Mutating a nanobody against a rhodanese-like protein

The target is a rhodanese-like domain-containing protein from Butyricicoccus.

Target sequence: MQIYRKTTQQMMADTRDKLILDLRKNREFRLGTIPGAVHIYWEDLQNQMQELPKDKPIYMMCYTGETSDEFAQWMQEHGWEAYSIEDGYRGFYRWQITQE

Starting nanobody, numbered sequentially along the chain: QVQLVESGGGLVQAGGSLRLSCAASGRTISNRAVGWFRQAQGKEREFVATISGSGGSTYYTNSVKGRFTISRDDATNTVYLQMNSLKPEDTAIYYCAALPRRESDRPELAGVYLYWGQGTQVTVSS

Predicted starting complex, target first:
């Protein structure tokens, strides 16, 4: 069961107040990210975990989805409503070009 | 879910050897970097050794170089720490930990490791 993965389309359809995290390196974040995303490089995420809200959904993006999958699973086991964005930034880019 | 279980700890005289094992249950940890950390009573947890997900890169804290060897066996989903020439100052609880990915630029930092075992005691008597 992949309850921790969401597509970009599913994330955009989620109209609740939500937090979007970009877990990539700063250079990648600066070259383009999901609008409204907050940058936290994955190596820094666990040290900042206690600052993350447990009362709203958290969507995490990396380049391919692999690292964010692990964090989403771990965070759901520890009380966060956390999701990994399927296919990461590439998935977002593909969704974005279909919105013409 | 990933659970890590350490084994192989015990009481040994100085100069002796022990081999610790870190076995994963649940999802596999193959291709993830694994590290060993230790914590002596009253002290902070400190880095001991790490091995990359591929097994091609190892790194050791200075005080264990030449005495400790980290290795992995992906067929059994297990990482080992061979500890030779043990000293009383090696006495600690030893923890294995795994990254959420194959490698880190800073594998000596405990904060990059997402999954942790509960630890195994190593006691080295003089």
């Amino acid at each position: 069961m992949q309850i921790y993965r969401k597509t970009t389309q599913q994330m955009m359809a989620d109209t609740r107040d939500k937090l979007i995290l970009d877990l990539r390196k700063n250079r990648e974040f600066r070259l383009g990210t999901i609008p409204g995303a907050v940058h936290i490089y994955w190596e820094d995420l666990q040290n900042q975990m206690q600052e993350l809200p447990k009362d709203k959904p958290i969507y995490m993006m990396c380049y391919t989805g692999e690292t964010s999958d692990e964090f989403a699973q771990w965070m759901q086991e520890h009380g966060w409503e956390a999701y990994s964005i399927e296919d990461g930034y590439r998935g977002f880019y593909r969704w974005q070009i279909t919105q013409e | 879910q990933v659970q890590l279980v350490e084994s192989g700890g015990g009481l040994v005289q100085a100069g002796g050897s022990l081999r610790l094992s870190c076995a994963a249950s649940g999802r596999t940890i193959s291709n993830r970097a694994v590290g060993w950390f230790r914590q002596a009573q009253g002290k902070e947890r400190e880095f001991v050794a790490t091995i990359s997900g591929s097994g091609g890169s190892t790194y050791y804290t200075n005080s264990v170089k030449g005495r400790f060897t980290i290795s992995r066996d992906d067929a059994t989903n297990t990482v080992y720490l061979q500890m030779n020439s043990l000293k009383p100052e090696d006495t600690a609880i030893y923890y294995c930990a795994a990254l959420p990915r194959r490698e880190s630029d800073r594998p000596e930092l405990a904060g990059v490791y997402l999954y942790w075992g509960q630890g195994t005691q190593v006691t080295v008597s003089s």

All structures and binding effects here come from computational prediction, not from experiments.

Problem: The starting nanobody is our first parent, the design to beat. Its R101, in the CDR3 loop, rests against target W42. True or false: R101M is predicted to bind less tightly.

Solution: True. Methionine keeps the W42 contact and adds target T67, so the contacts alone don't explain the drop.

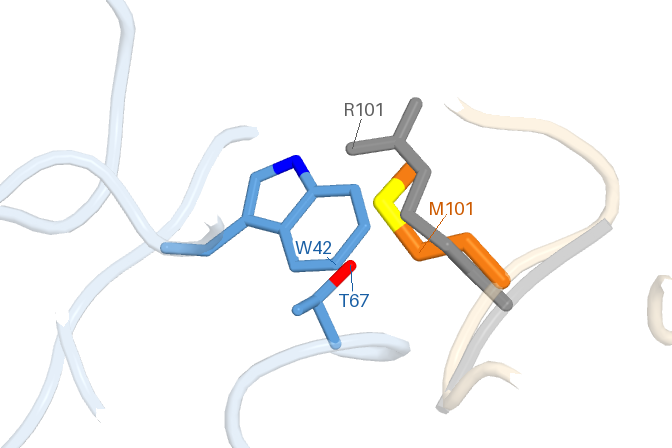
R101M near target W42 and T67, with the old side chain gray, the new one orange and target residues blue. The close-ups each come from a single predicted structure, whose polar contacts are dashed; the description keeps to bonds found in a majority of the models.

Problem: Binder S104 touches target W42 and hydrogen-bonds to E43. Does S104P favour or disfavour complex formation?

Solution: The model disfavours it. Proline makes no lasting contact, and although contacts form elsewhere, binder D105 loses its salt bridge to target K25 and its backbone hydrogen bond to E43. The rigid ring may distort the loop.

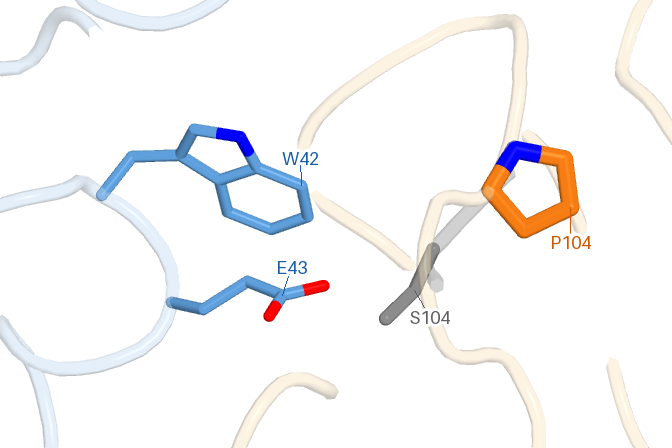
S104P beside target W42 and E43.

Problem: Binder L114, late in CDR3, nestles against target E70, F71 and W74, with a backbone hydrogen bond to W74. Does L114K make a worse binder?

Solution: Yes, predicted binding is far worse, and the nanobody cannot be placed reliably. Lysine's charge probably suits this largely aromatic patch poorly, even with a glutamate nearby.

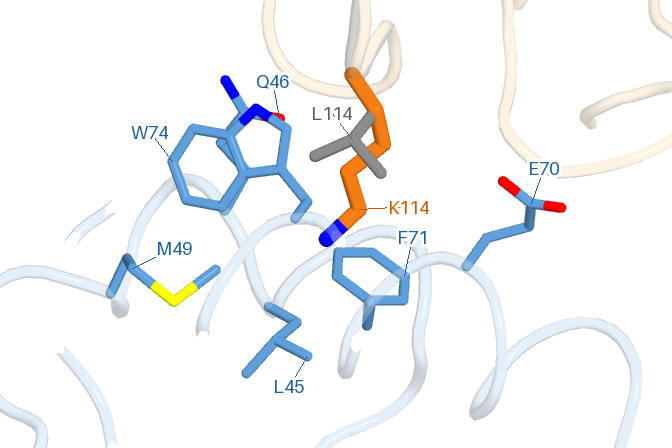
L114K overlaid on the parent's pose, near target E70, F71 and W74.

Problem: Binder Y113 only grazes target Q46. What does Y113W do to the interaction?

Solution: It loosens the modelled interaction. Tryptophan gains a backbone hydrogen bond to Q46, while binder R27 in CDR1 loses its hydrogen bond to target Q73. The larger ring may shift how the nanobody sits.

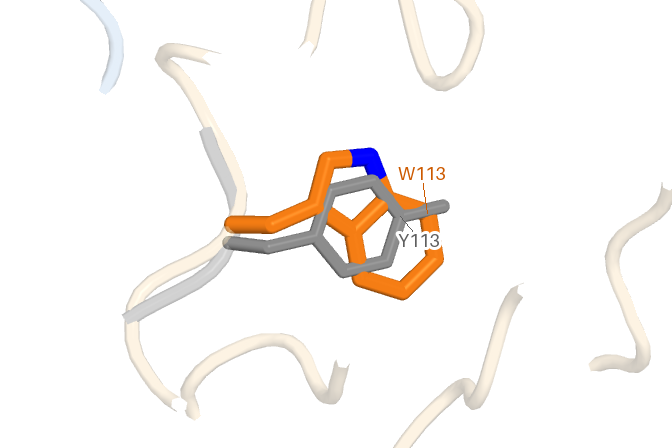
Y113W, with no target residue close enough to draw.

Problem: Y113L replaces the same tyrosine, at the edge of target Q46, with a branched hydrophobic residue. True or false: it binds less tightly than the parent.

Solution: True, and by a wide predicted margin, with no dependable binding pose. Hydrophobicity alone seems insufficient here.

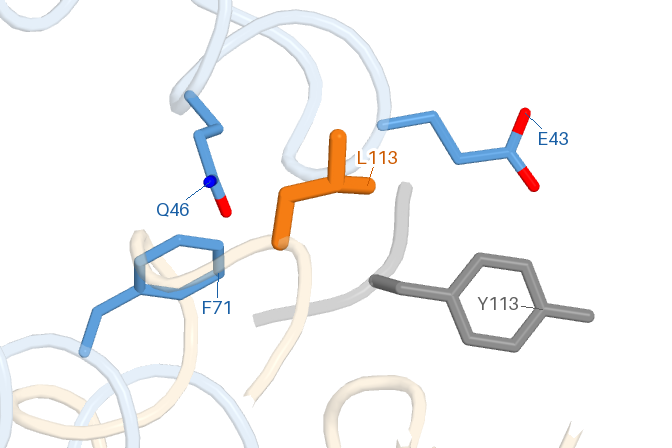
Y113L overlaid on the parent's pose, near target E43, Q46 and F71.

Problem: Y113S keeps a hydroxyl near target Q46 but removes the ring. Is complex formation favoured or disfavoured?

Solution: Strongly disfavoured in the prediction, again without a trustworthy pose. Since tryptophan does the least harm, an aromatic ring here may support the shape of CDR3.

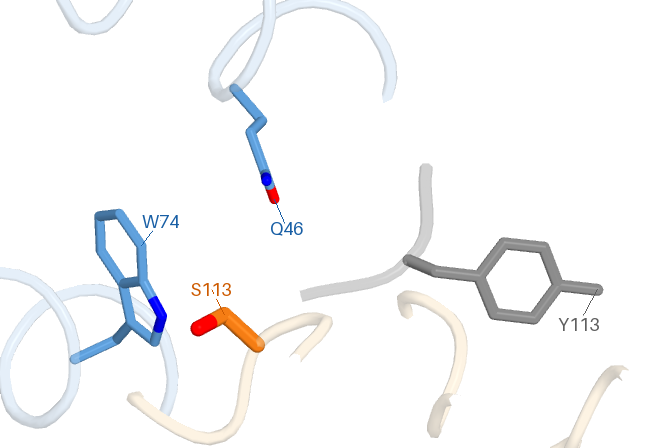
Y113S overlaid on the parent's pose, near target Q46 and W74.

Problem: Binder G111 brushes target E43, Q46 and N47. Is the nanobody a worse binder after G111H?

Solution: No, it is expected to bind about the same, and the parent stays. Histidine forms hydrogen bonds with target Q46 and N47, while binder R27 lets go of target Q73. The new polar contacts may merely replace bonds to water.

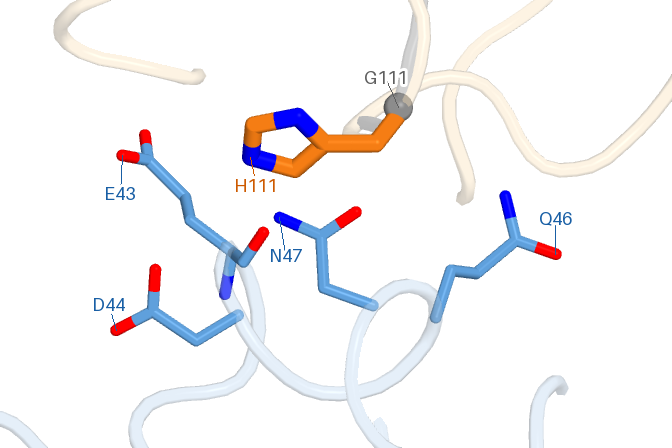
G111H beside target E43, D44, Q46 and N47.

Problem: R101P puts proline where the binder's arginine meets target W42. What happens to the interaction?

Solution: It is predicted to loosen. Proline touches target E70 instead, and binder R27 loses its bond to target Q73. Leaving W42 and constraining the backbone could both contribute.

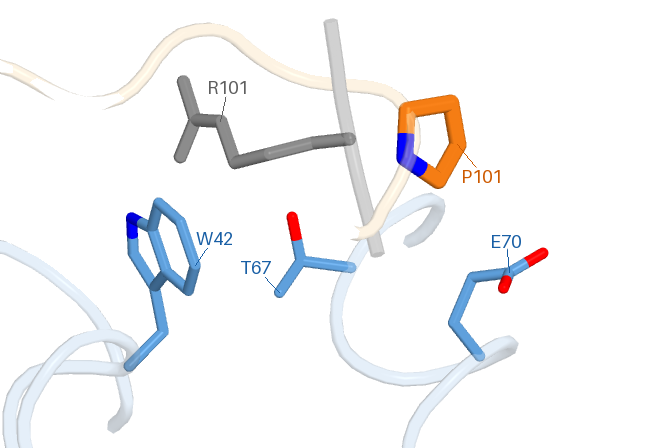
R101P beside target W42, T67 and E70.

Problem: Binder R102 has no persistent partner on the target. True or false: R102K weakens binding.

Solution: False; computed binding is roughly equal, so the parent stays. Lysine keeps the charge and likewise finds no partner, which probably explains the tie.

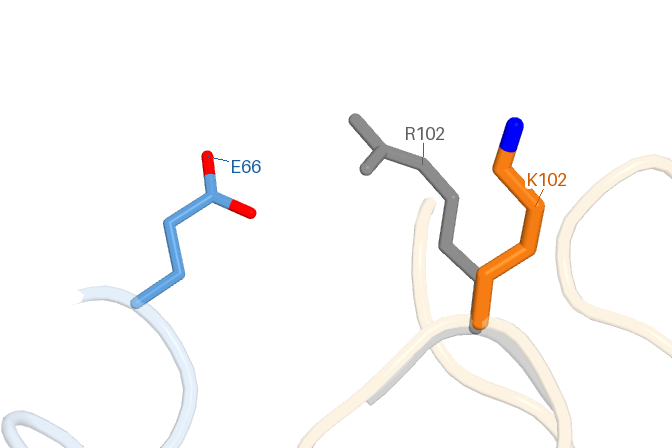
R102K near target E66.

Problem: S104G removes the binder side chain that sits by target W42 and E43. Is complex formation favoured or disfavoured?

Solution: Neither, the model says, and the parent is kept. Glycine hardly reaches either residue, but binder L99, D105 and R106 gain contacts with target W42, Y41 and E43, respectively, which may compensate.

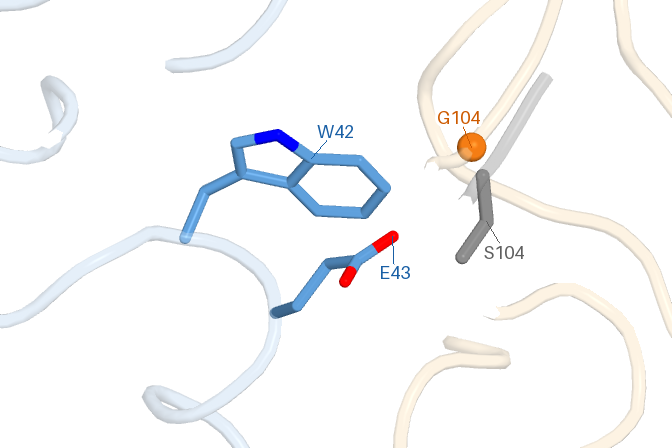
S104G beside target W42 and E43.

Problem: L114Q puts a neutral amide where the binder's leucine meets target E70, F71 and W74. Is the result a worse binder?

Solution: Yes, far worse by prediction, with no convincing pose. Lysine and glutamine both fail, suggesting that the patch needs a hydrophobic partner.

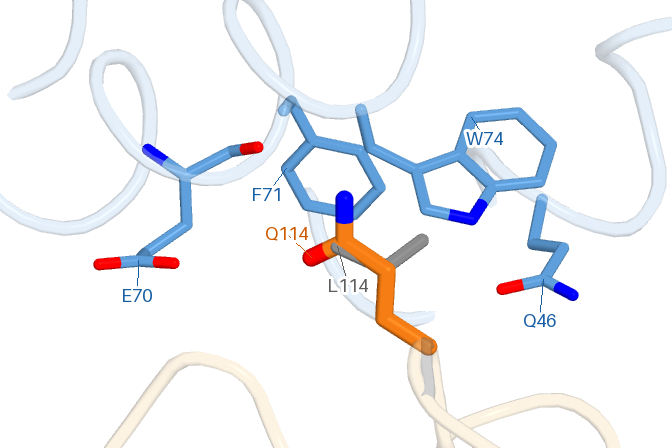
L114Q overlaid on the parent's pose, near target Q46, E70, F71 and W74.

Problem: Binder P100 lies against target W42, E70 and F71. What does P100G do to the interaction?

Solution: It greatly loosens the predicted interaction and leaves the pose uncertain. Glycine removes both a nonpolar ring and a backbone restraint, and either could matter.

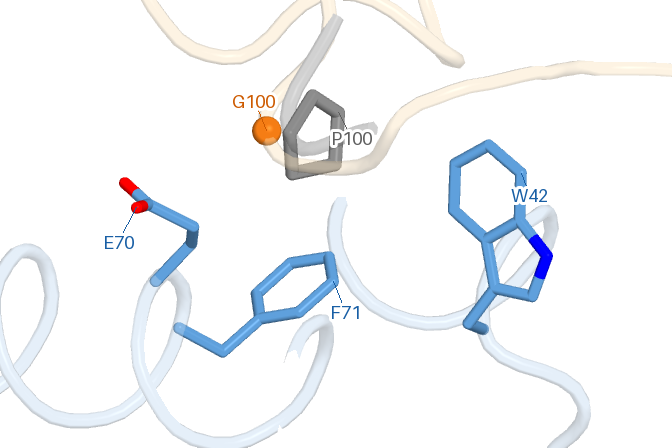
P100G overlaid on the parent's pose, near target W42, E70 and F71.

Problem: S104A removes just the hydroxyl from the binder serine that touches target W42 and bonds to E43. True or false: the variant binds less tightly.

Solution: False; it is predicted to bind more tightly and becomes the parent. Alanine stays against W42. Binder R106 gains a salt bridge to target D44, and binder D105 and Y113 hydrogen-bond to target Y41 and Q46, though binder R27 releases target Q73. A methyl group may offer packing that glycine lacks, without proline's constraint.

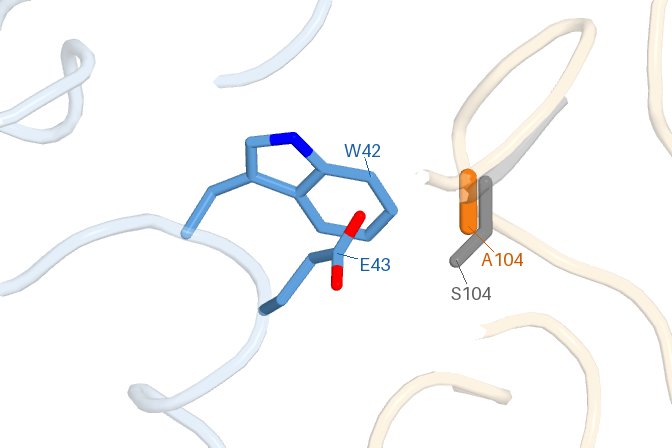
S104A beside target W42 and E43.

Problem: In the new parent, binder L99 skims target W42. Does L99F favour or disfavour the complex?

Solution: The modelled complex is strongly disfavoured. Phenylalanine does press against W42, but binder Y113 loses its backbone bond to target Q46, and binder L114 and Y115 each lose an interaction with target W74. The added bulk may displace the far end of CDR3.

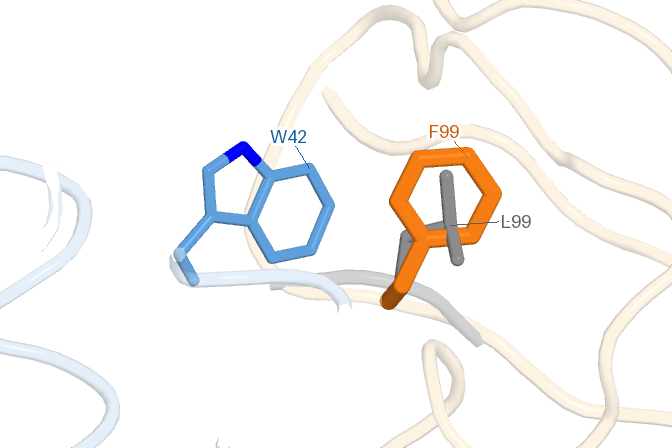
L99F beside target W42.

Problem: L99S makes that same leucine, on the fringe of target W42, small and polar. Is this a worse binder?

Solution: No, predicted binding improves, and the mutation joins S104A in the parent. Serine also scarcely meets W42, but binder Q1 and R101 gain hydrogen bonds to target E77 and T67. A smaller residue perhaps gives the loop room to settle.

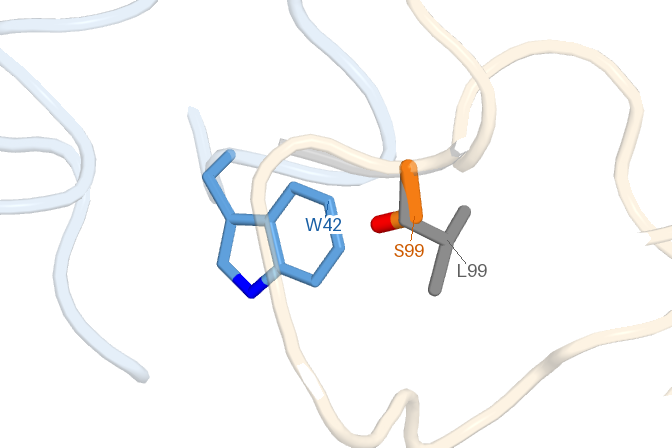
L99S beside target W42.

Problem: Binder R101 now touches target W42 and T67, hydrogen-bonding to the latter. What does R101S do to the interaction?

Solution: It tightens the computed interaction and is carried forward. Serine retains only W42, and binder Q1 loses its hydrogen bond to target E77. However, binder R102 gains a salt bridge to target E66, and binder P100 and R32 add packing against target T67 and E70. Serine may make room for its neighbours, though methionine and proline were tried in a different parent, which limits comparison.

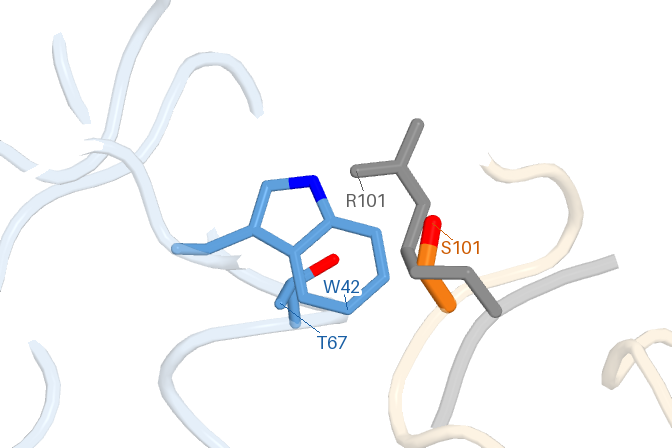
R101S beside target W42 and T67.

Problem: This round, S101G strips away the binder side chain resting on target W42. True or false: it binds less tightly than the parent.

Solution: True, according to the model. Glycine makes only glancing contact with target W42 and T67, and binder G111 loses a backbone bond to target Q46. Lost packing or added flexibility could be responsible.

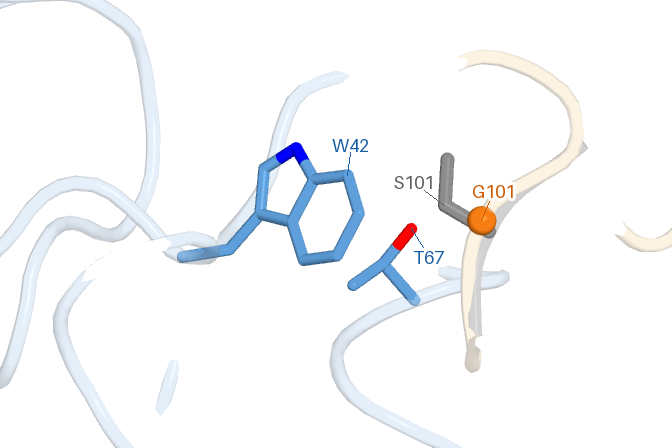
S101G beside target W42 and T67.

Problem: In the current parent, binder L114 contacts target Q46, E70, F71 and W74. Does L114Q favour or disfavour complex formation in this setting?

Solution: It is heavily disfavoured in the prediction, and no reliable pose emerges. The gains elsewhere apparently cannot replace this leucine's hydrophobic packing.

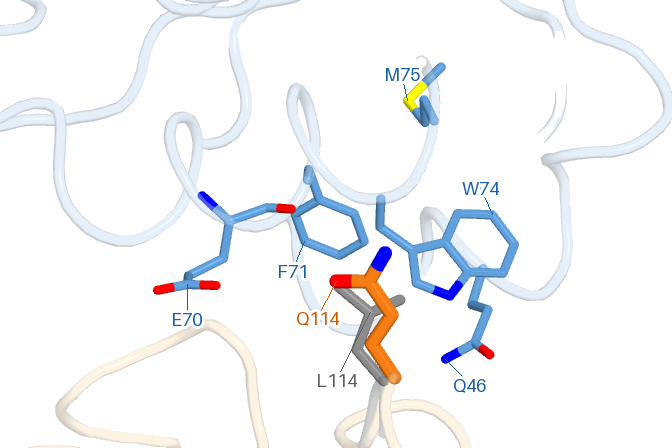
L114Q overlaid on the parent's pose, near target Q46, E70, F71, W74 and M75.

The best design is L99S/R101S/S104A, predicted to bind far better than the start, with a confidently modelled interface.

Final sequence: QVQLVESGGGLVQAGGSLRLSCAASGRTISNRAVGWFRQAQGKEREFVATISGSGGSTYYTNSVKGRFTISRDDATNTVYLQMNSLKPEDTAIYYCAASPSREADRPELAGVYLYWGQGTQVTVSS

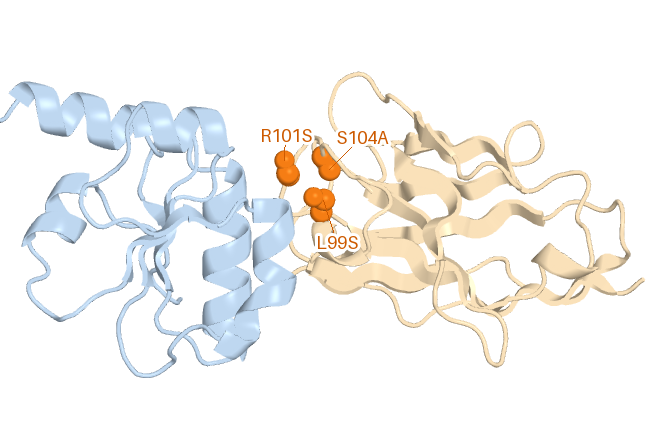
The final complex, with the target pale blue, the binder pale orange and the L99S/R101S/S104A side chains as orange spheres.

For this target, the predictions favour nonpolar cover for its aromatic residues: binder P100 against target W42 and F71, and binder L114 against target F71 and W74. Near target W42 they prefer small binder side chains, with serine at 99 and 101 and alanine at 104. Tyrosine is the best residue tried at binder position 113, despite its limited contact.

Around that core, the model pairs opposite charges, although these pairs are largely untested by mutation. Binder R27 and R32 meet target E70, binder R102 meets target E66, binder R106 meets target E43 and D44, and binder D105 meets target K25.

On the binder, the predictions argue against polar side chains at 114, losing the aromatic ring at 113, a bulky ring at 99, glycine at 100 or 101, and proline at 101 or 104.